# A minibinder against oxepin-CoA hydrolase/3-oxo-5,6-dehydrosuberyl-CoA semialdehyde dehydrogenase

The surface covered by this 66-residue binder consisted mostly of proline-rich loops beside a helix, with hydrophobic side chains lying among charged ones. It belonged to oxepin-CoA hydrolase/3-oxo-5,6-dehydrosuberyl-CoA semialdehyde dehydrogenase. All structures and binding outcomes below were computed rather than measured.

Target sequence: MNQQQVNFLKNEAVFHLKHLAPDAKGSWGKMNGQQMVEHMAEMLKVANGRIHHAALPDKERMSKAYAWLMTDKPFRENTINPLLPEEPNPTEYNTMQQAIEAVQKELDHFFEVFESTPGLRIENPIFGNLNFEEQVQLLYKHFQHHLKQFGLINA

Starting binder: MTEDEKKQLELLKKLERYVKEGKSKEEIEDALNEFVNFVMDDDPISAKPMSPEIGRRFYKIMKSYK

Each design changed the baseline, the best binder so far, and was compared with it.

1. Met40Ala and Ile45Lys came first. Met40 had rested against target Arg61 and Pro82, and Ile45 among target Ala65, Trp68, Phe75 and Phe127. The predicted effect on binding was strongly unfavorable. No reliable pose emerged; lost packing, a charge in an aromatic pocket, or both could have been responsible.

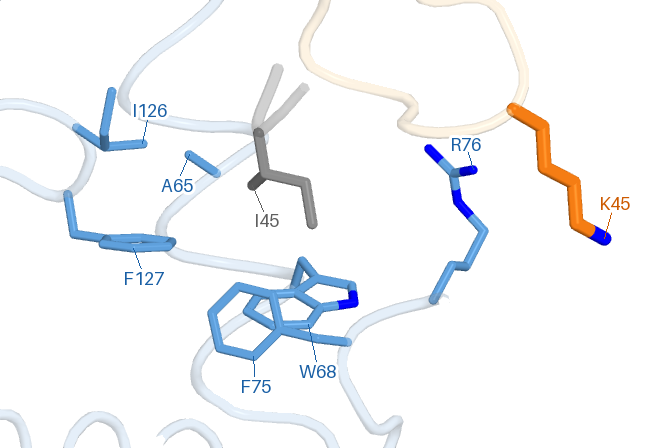
Ile45Lys overlaid on the baseline pose, with the old side chain gray, the new orange, and target residues including Trp68, Phe75 and Phe127 blue. In every panel, a dashed line is a polar contact in that particular model; the discussion ignores those that don't recur across predictions.

2. Asn33Met replaced a second-helix residue lying against target Pro57. The expectation from modelling was weaker binding. The binder could not be placed with confidence, but a short polar amide may have suited this loop better than a long nonpolar chain.

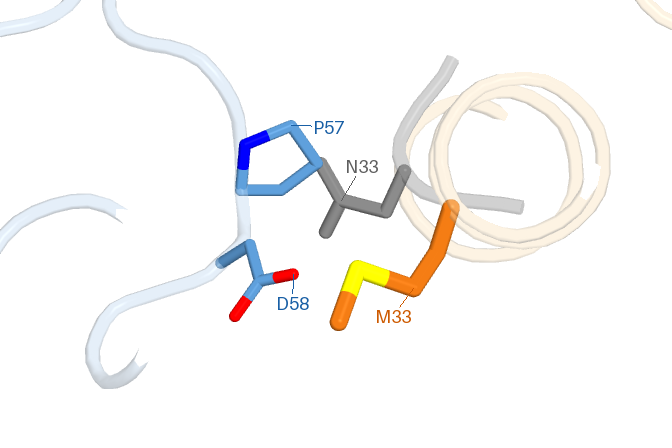
Asn33Met beside target Pro57 and Asp58.

3. Tyr59Phe removed the hydroxyl from a third-helix ring that covered target Leu83, Leu84 and Pro85. In the computational screen, it was predicted to weaken binding. The pose was uncertain, and the baseline contacts did not explain the hydroxyl's value.

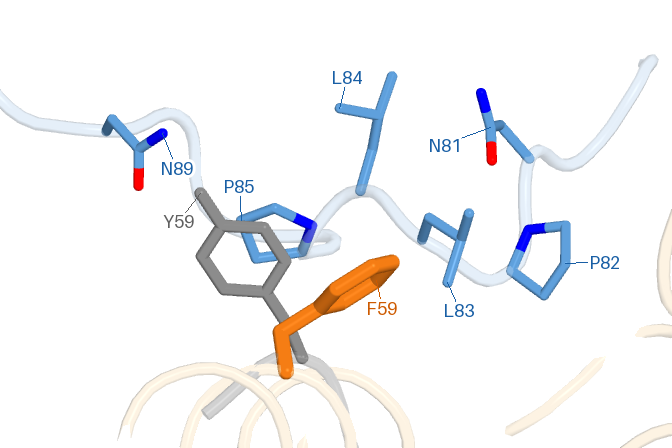
Tyr59Phe overlaid near target Leu83, Leu84 and Pro85.

4. Lys48Tyr altered a loop residue that grazed target Ile80, and Met62Val a third-helix residue touching target Leu56 and Leu83. The computed verdict was unfavorable. No dependable pose resulted; possibly valine, short and branched, lacked methionine's reach or suited the helix less.

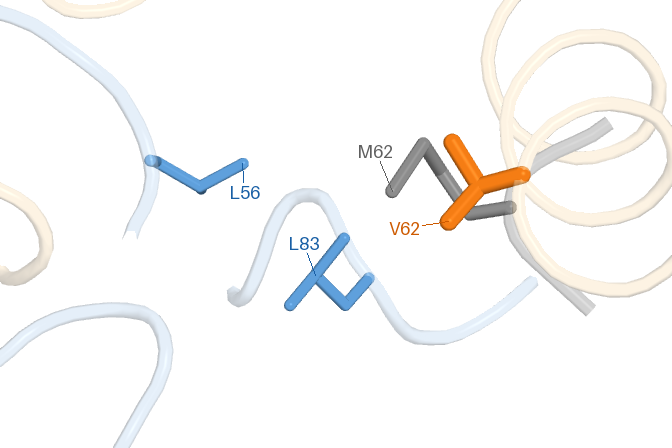
Met62Val overlaid near target Leu56 and Leu83.

5. Tyr65Arg changed a residue near the binder's C-terminus that had no steady target contact. Modelling suggested much stronger binding, and this became the baseline. Arg65 lay against target Ala54 and hydrogen-bonded to the backbone of Ala54 and Ala55, probably because guanidinium offers several donors to exposed carbonyls. Binder Leu32 also gained contact with target Leu56, and binder Tyr59 with target His53.

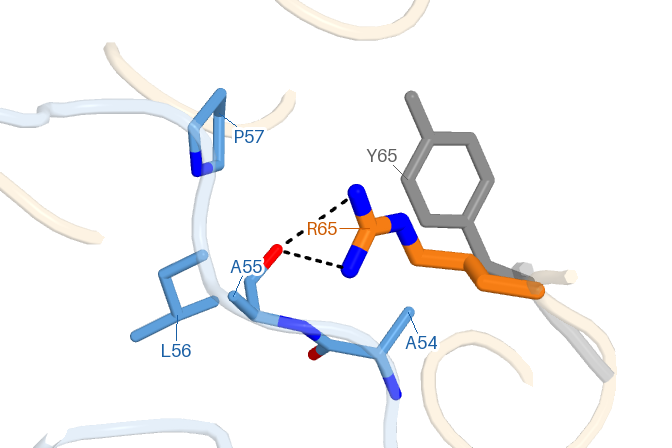
Tyr65Arg beside target Ala54 and Ala55.

6. Asp43Ser and Ser46Asp moved a charge along the binder's central loop. Asp43 had made a salt bridge with target Arg76 and a backbone hydrogen bond to Arg61; Ser46 had touched target Thr79 and bonded to the Ile80 backbone. The pair was predicted to weaken binding. Asp46 took over the salt bridge and added a hydrogen bond to Thr79 while the other contacts persisted, leaving the loss unexplained.

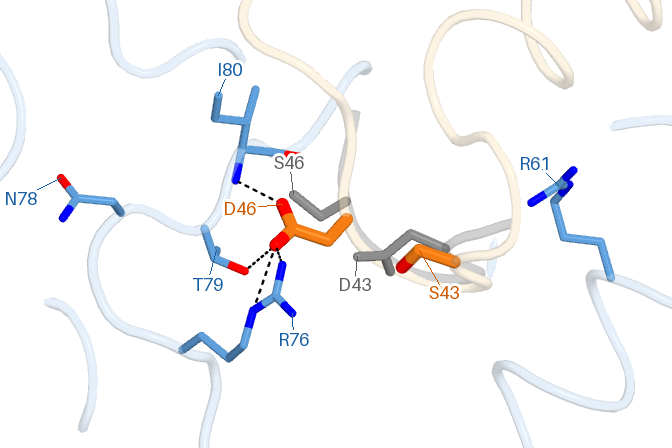
Asp43Ser and Ser46Asp near target Arg61, Arg76, Thr79 and Ile80.

7. Phe58Ile and Met62Asp changed third-helix residues that both touched target Leu83, with Met62 also reaching Leu56. The computed call was strongly unfavorable. No trustworthy pose remained. A carboxylate against leucines was probably costly, although losing the ring may also have mattered.

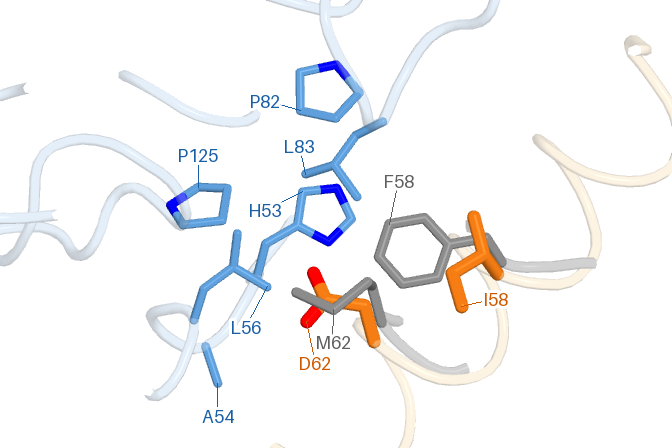
Phe58Ile and Met62Asp overlaid near target Leu56, Pro82 and Leu83.

8. Met40Ala and Ile45Val shortened the side chains on target Arg61 and Pro82 and in the aromatic pocket, respectively. Binding was expected to be much weaker. The binder's placement was unreliable. With no charge introduced, lost hydrophobic bulk at either position or both seemed the likely cause.

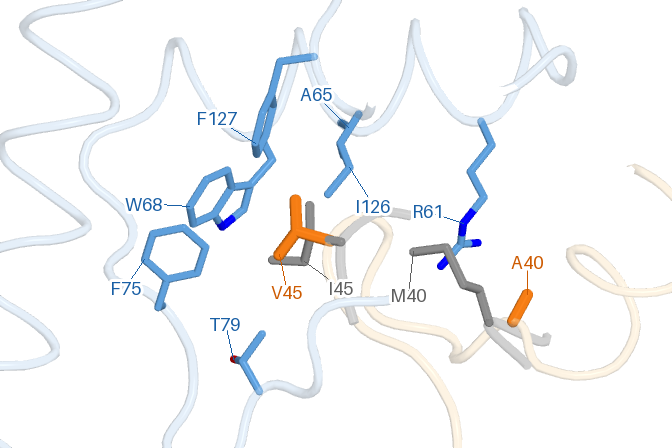
Met40Ala and Ile45Val near target Arg61, Trp68, Phe75 and Phe127.

9. Glu29Asp shortened a second-helix residue on target Pro57, while Gly55Ser added a side chain where the third helix brushed target Pro85. The screen predicted stronger binding, and both changes were carried forward. Asp29 stayed on Pro57, and Ser55 hydrogen-bonded to the backbone of target Leu84 and Glu86, plausibly securing that loop. Binder Pro52 and Tyr59 gained packing there, while some contacts with target His53 and Leu56 lapsed.

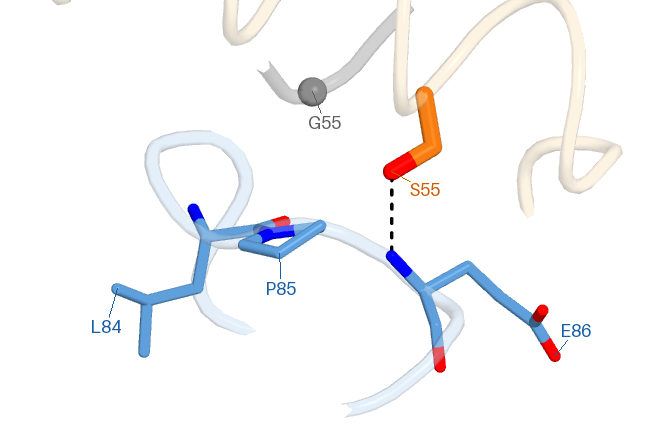
Gly55Ser beside target Leu84, Pro85 and Glu86.

10. Arg65Lys kept the charge of the residue bonded to the backbone of target Ala54 and Ala55. The prediction was strongly unfavorable. No convincing pose was found, suggesting that guanidinium's reach and hydrogen-bonding geometry mattered beyond its charge.

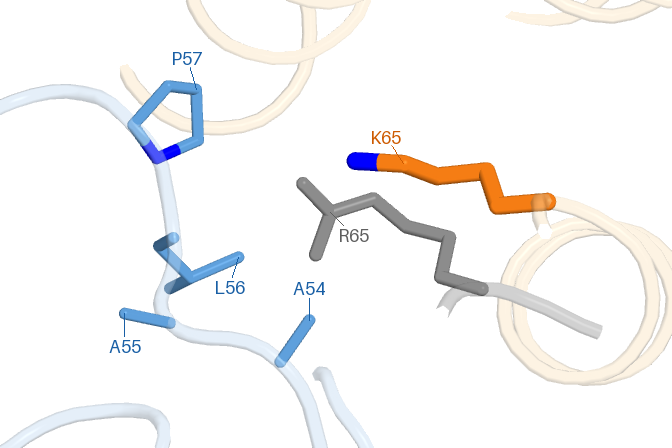
Arg65Lys overlaid near target Ala54 and Ala55.

11. Met40Glu replaced the methionine on target Arg61 and Pro82, and Asp43Ser the acid paired with target Arg76. Modelling pointed to much weaker binding. The pose was unresolved, but any attraction between glutamate and Arg61 apparently failed to repay the loss of nonpolar packing and the salt bridge.

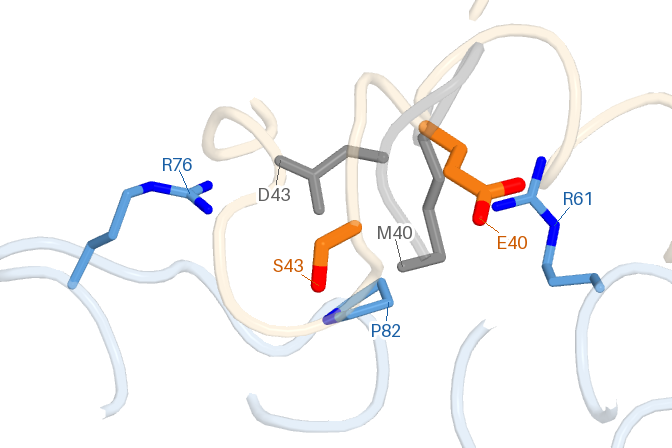
Met40Glu and Asp43Ser overlaid near target Arg61, Arg76 and Pro82.

12. Met40Tyr put a ring where methionine had met target Arg61 and Pro82, and Arg65Ile replaced the donor to target Ala54 and Ala55. Together they were predicted to weaken binding greatly. Tyr40 kept both partners, but Ile65 made no steady contact, and binder Asn37, Asp41 and Asp43 lost hydrogen bonds to Arg61. Either disruption could have contributed.

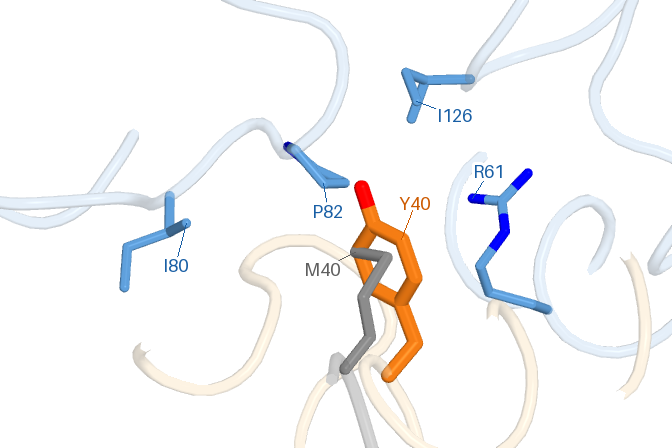
Met40Tyr near target Arg61 and Pro82.

13. Val36His changed a second-helix residue on target Leu56, and Pro44Gln a loop residue against target Lys64 and Ala65. The computed assessment was strongly unfavorable. No pose was credible. Both sites may have preferred compact nonpolar groups, and proline may also have stiffened the loop.

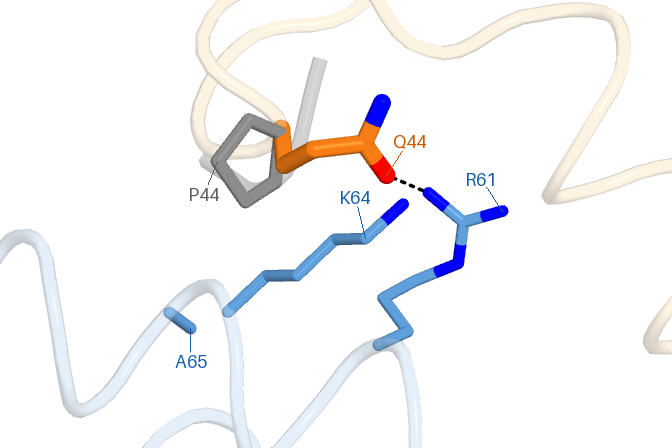
Pro44Gln near target Arg61, Lys64 and Ala65.

14. Pro49Phe replaced a loop proline on target Ile80, and Ser55Gly removed the side chain bonded to target Leu84 and Glu86. Much weaker binding was the modelled result. Phe49 only skimmed Ile80, the serine's bonds vanished, and binder Pro52 and Tyr59 lost their packing along that loop. This mirrored design 9 and supported a role for Ser55, though neither design isolated it.

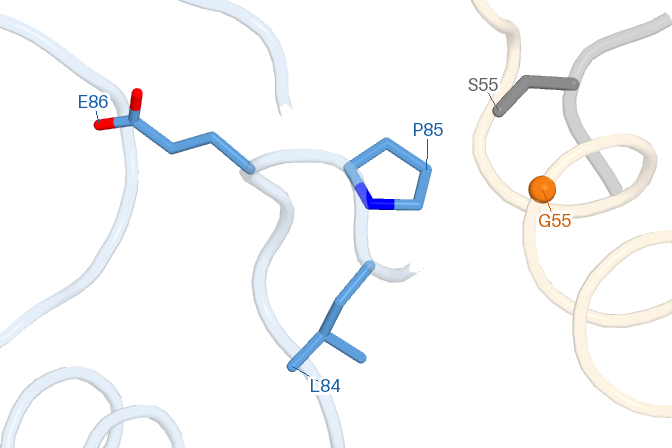
Ser55Gly beside target Leu84, Pro85 and Glu86.

15. Asp43Glu lengthened the partner of target Arg76, and Ser46Ile replaced the serine bonded to the target's Ile80 backbone. The screen predicted a large loss of binding. Placement was uncertain; isoleucine lacked a hydroxyl, and the longer acid may have fitted the salt bridge poorly.

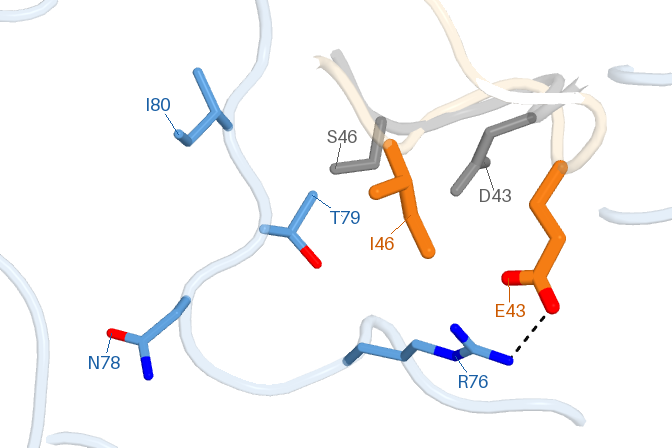
Asp43Glu and Ser46Ile near target Arg76, Thr79 and Ile80.

16. Lys66Leu changed the binder's terminal residue, which had lightly touched target His52 and Ala54. The predicted effect was unfavorable. Leu66 settled against target His53, but binder Arg65 lost its Ala54 packing and Ala55 bond, and binder Pro52 left target Glu86. Those losses perhaps outweighed the new contact.

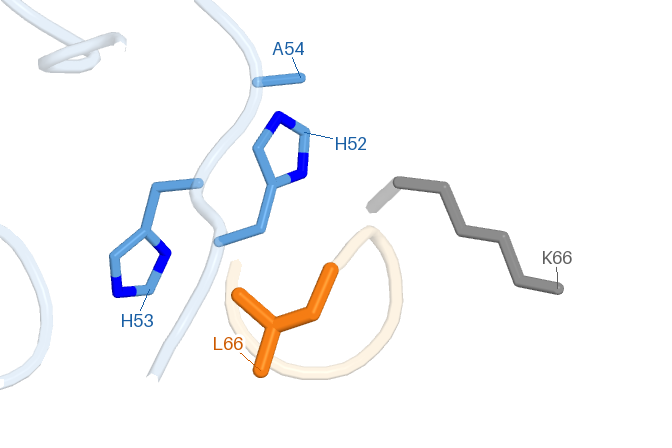
Lys66Leu beside target His52, His53 and Ala54.

17. Met40Trp and Asp43Tyr introduced aromatics where methionine had covered target Arg61 and Pro82 and aspartate had engaged Arg61 and Arg76. Binding was expected to weaken sharply. Trp40 additionally reached target Ile126, and Tyr43 hydrogen-bonded to target Trp68 and the Pro74 backbone. The Arg76 salt bridge passed to binder Asp41, but backbone bonds to Arg61 disappeared, suggesting that the added bulk displaced the binder's loop.

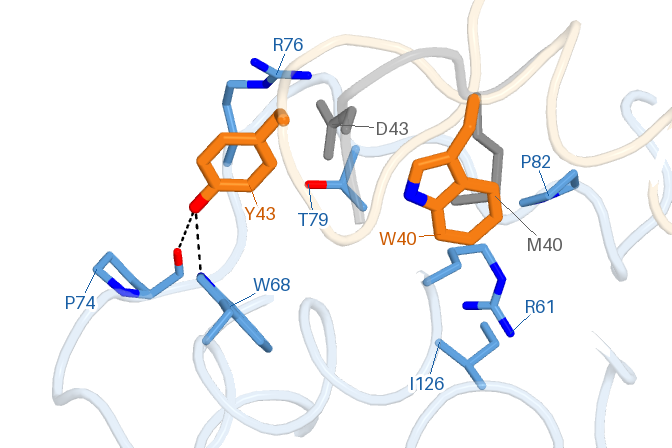
Met40Trp and Asp43Tyr among target Arg61, Trp68, Pro74, Arg76 and Ile126.

18. Leu32Ile altered a second-helix residue on target Pro57, and Asp41Glu a loop residue whose backbone bonded to target Arg61. The pair was predicted to strengthen binding and was kept. Both contacts persisted and binder Val36 gained packing on Arg61, while binder Arg65 lost its Ala54 packing and Ala55 bond. These shifts did not clearly explain the gain.

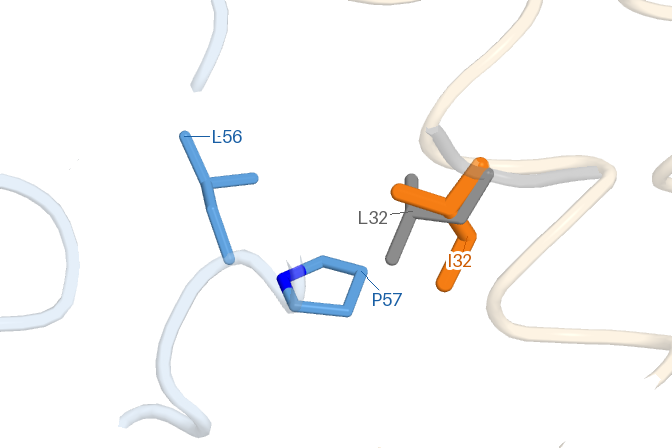
Leu32Ile beside target Leu56 and Pro57.

Design 18 was the best overall. Carrying Glu29Asp, Leu32Ile, Asp41Glu, Gly55Ser and Tyr65Arg, it had a confidently modelled interface and was predicted to bind far better than the start.

Final binder: MTEDEKKQLELLKKLERYVKEGKSKEEIDDAINEFVNFVMEDDPISAKPMSPEISRRFYKIMKSRK

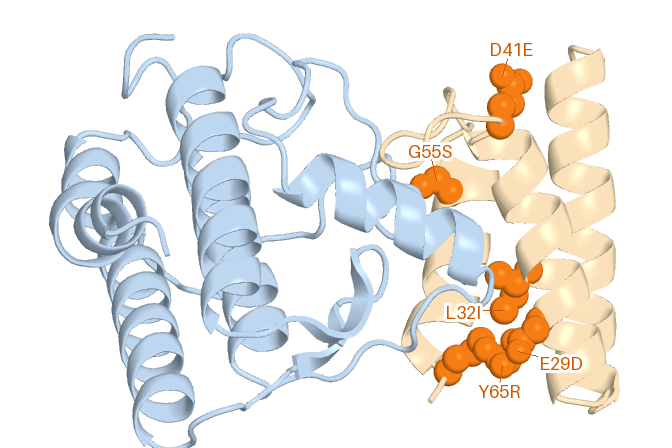
The final complex, with the target pale blue, the binder pale orange and the changed side chains as orange spheres.

The predictions favored a nonpolar center: binder Ile45 in the target's aromatic pocket, Met40 on target Arg61 and Pro82, Val36 on target Leu56, Pro44 against the target helix, and Phe58 and Met62 on target Leu83. Most of this evidence came from paired changes, so individual contributions remained uncertain.

Around that center they favored precisely placed polar groups: Asp43 opposite target Arg76, and Asn33, Ser46 and Ser55 bonding to the target's backbone. Tyrosine was preferred to phenylalanine at binder position 59, and arginine to tyrosine or lysine at 65, although Arg65 was no longer among the final interface's main contacts. They disfavored designs that shrank or charged the nonpolar side chains, put aromatics at binder position 40, or moved the acid from 43, even where new contacts appeared.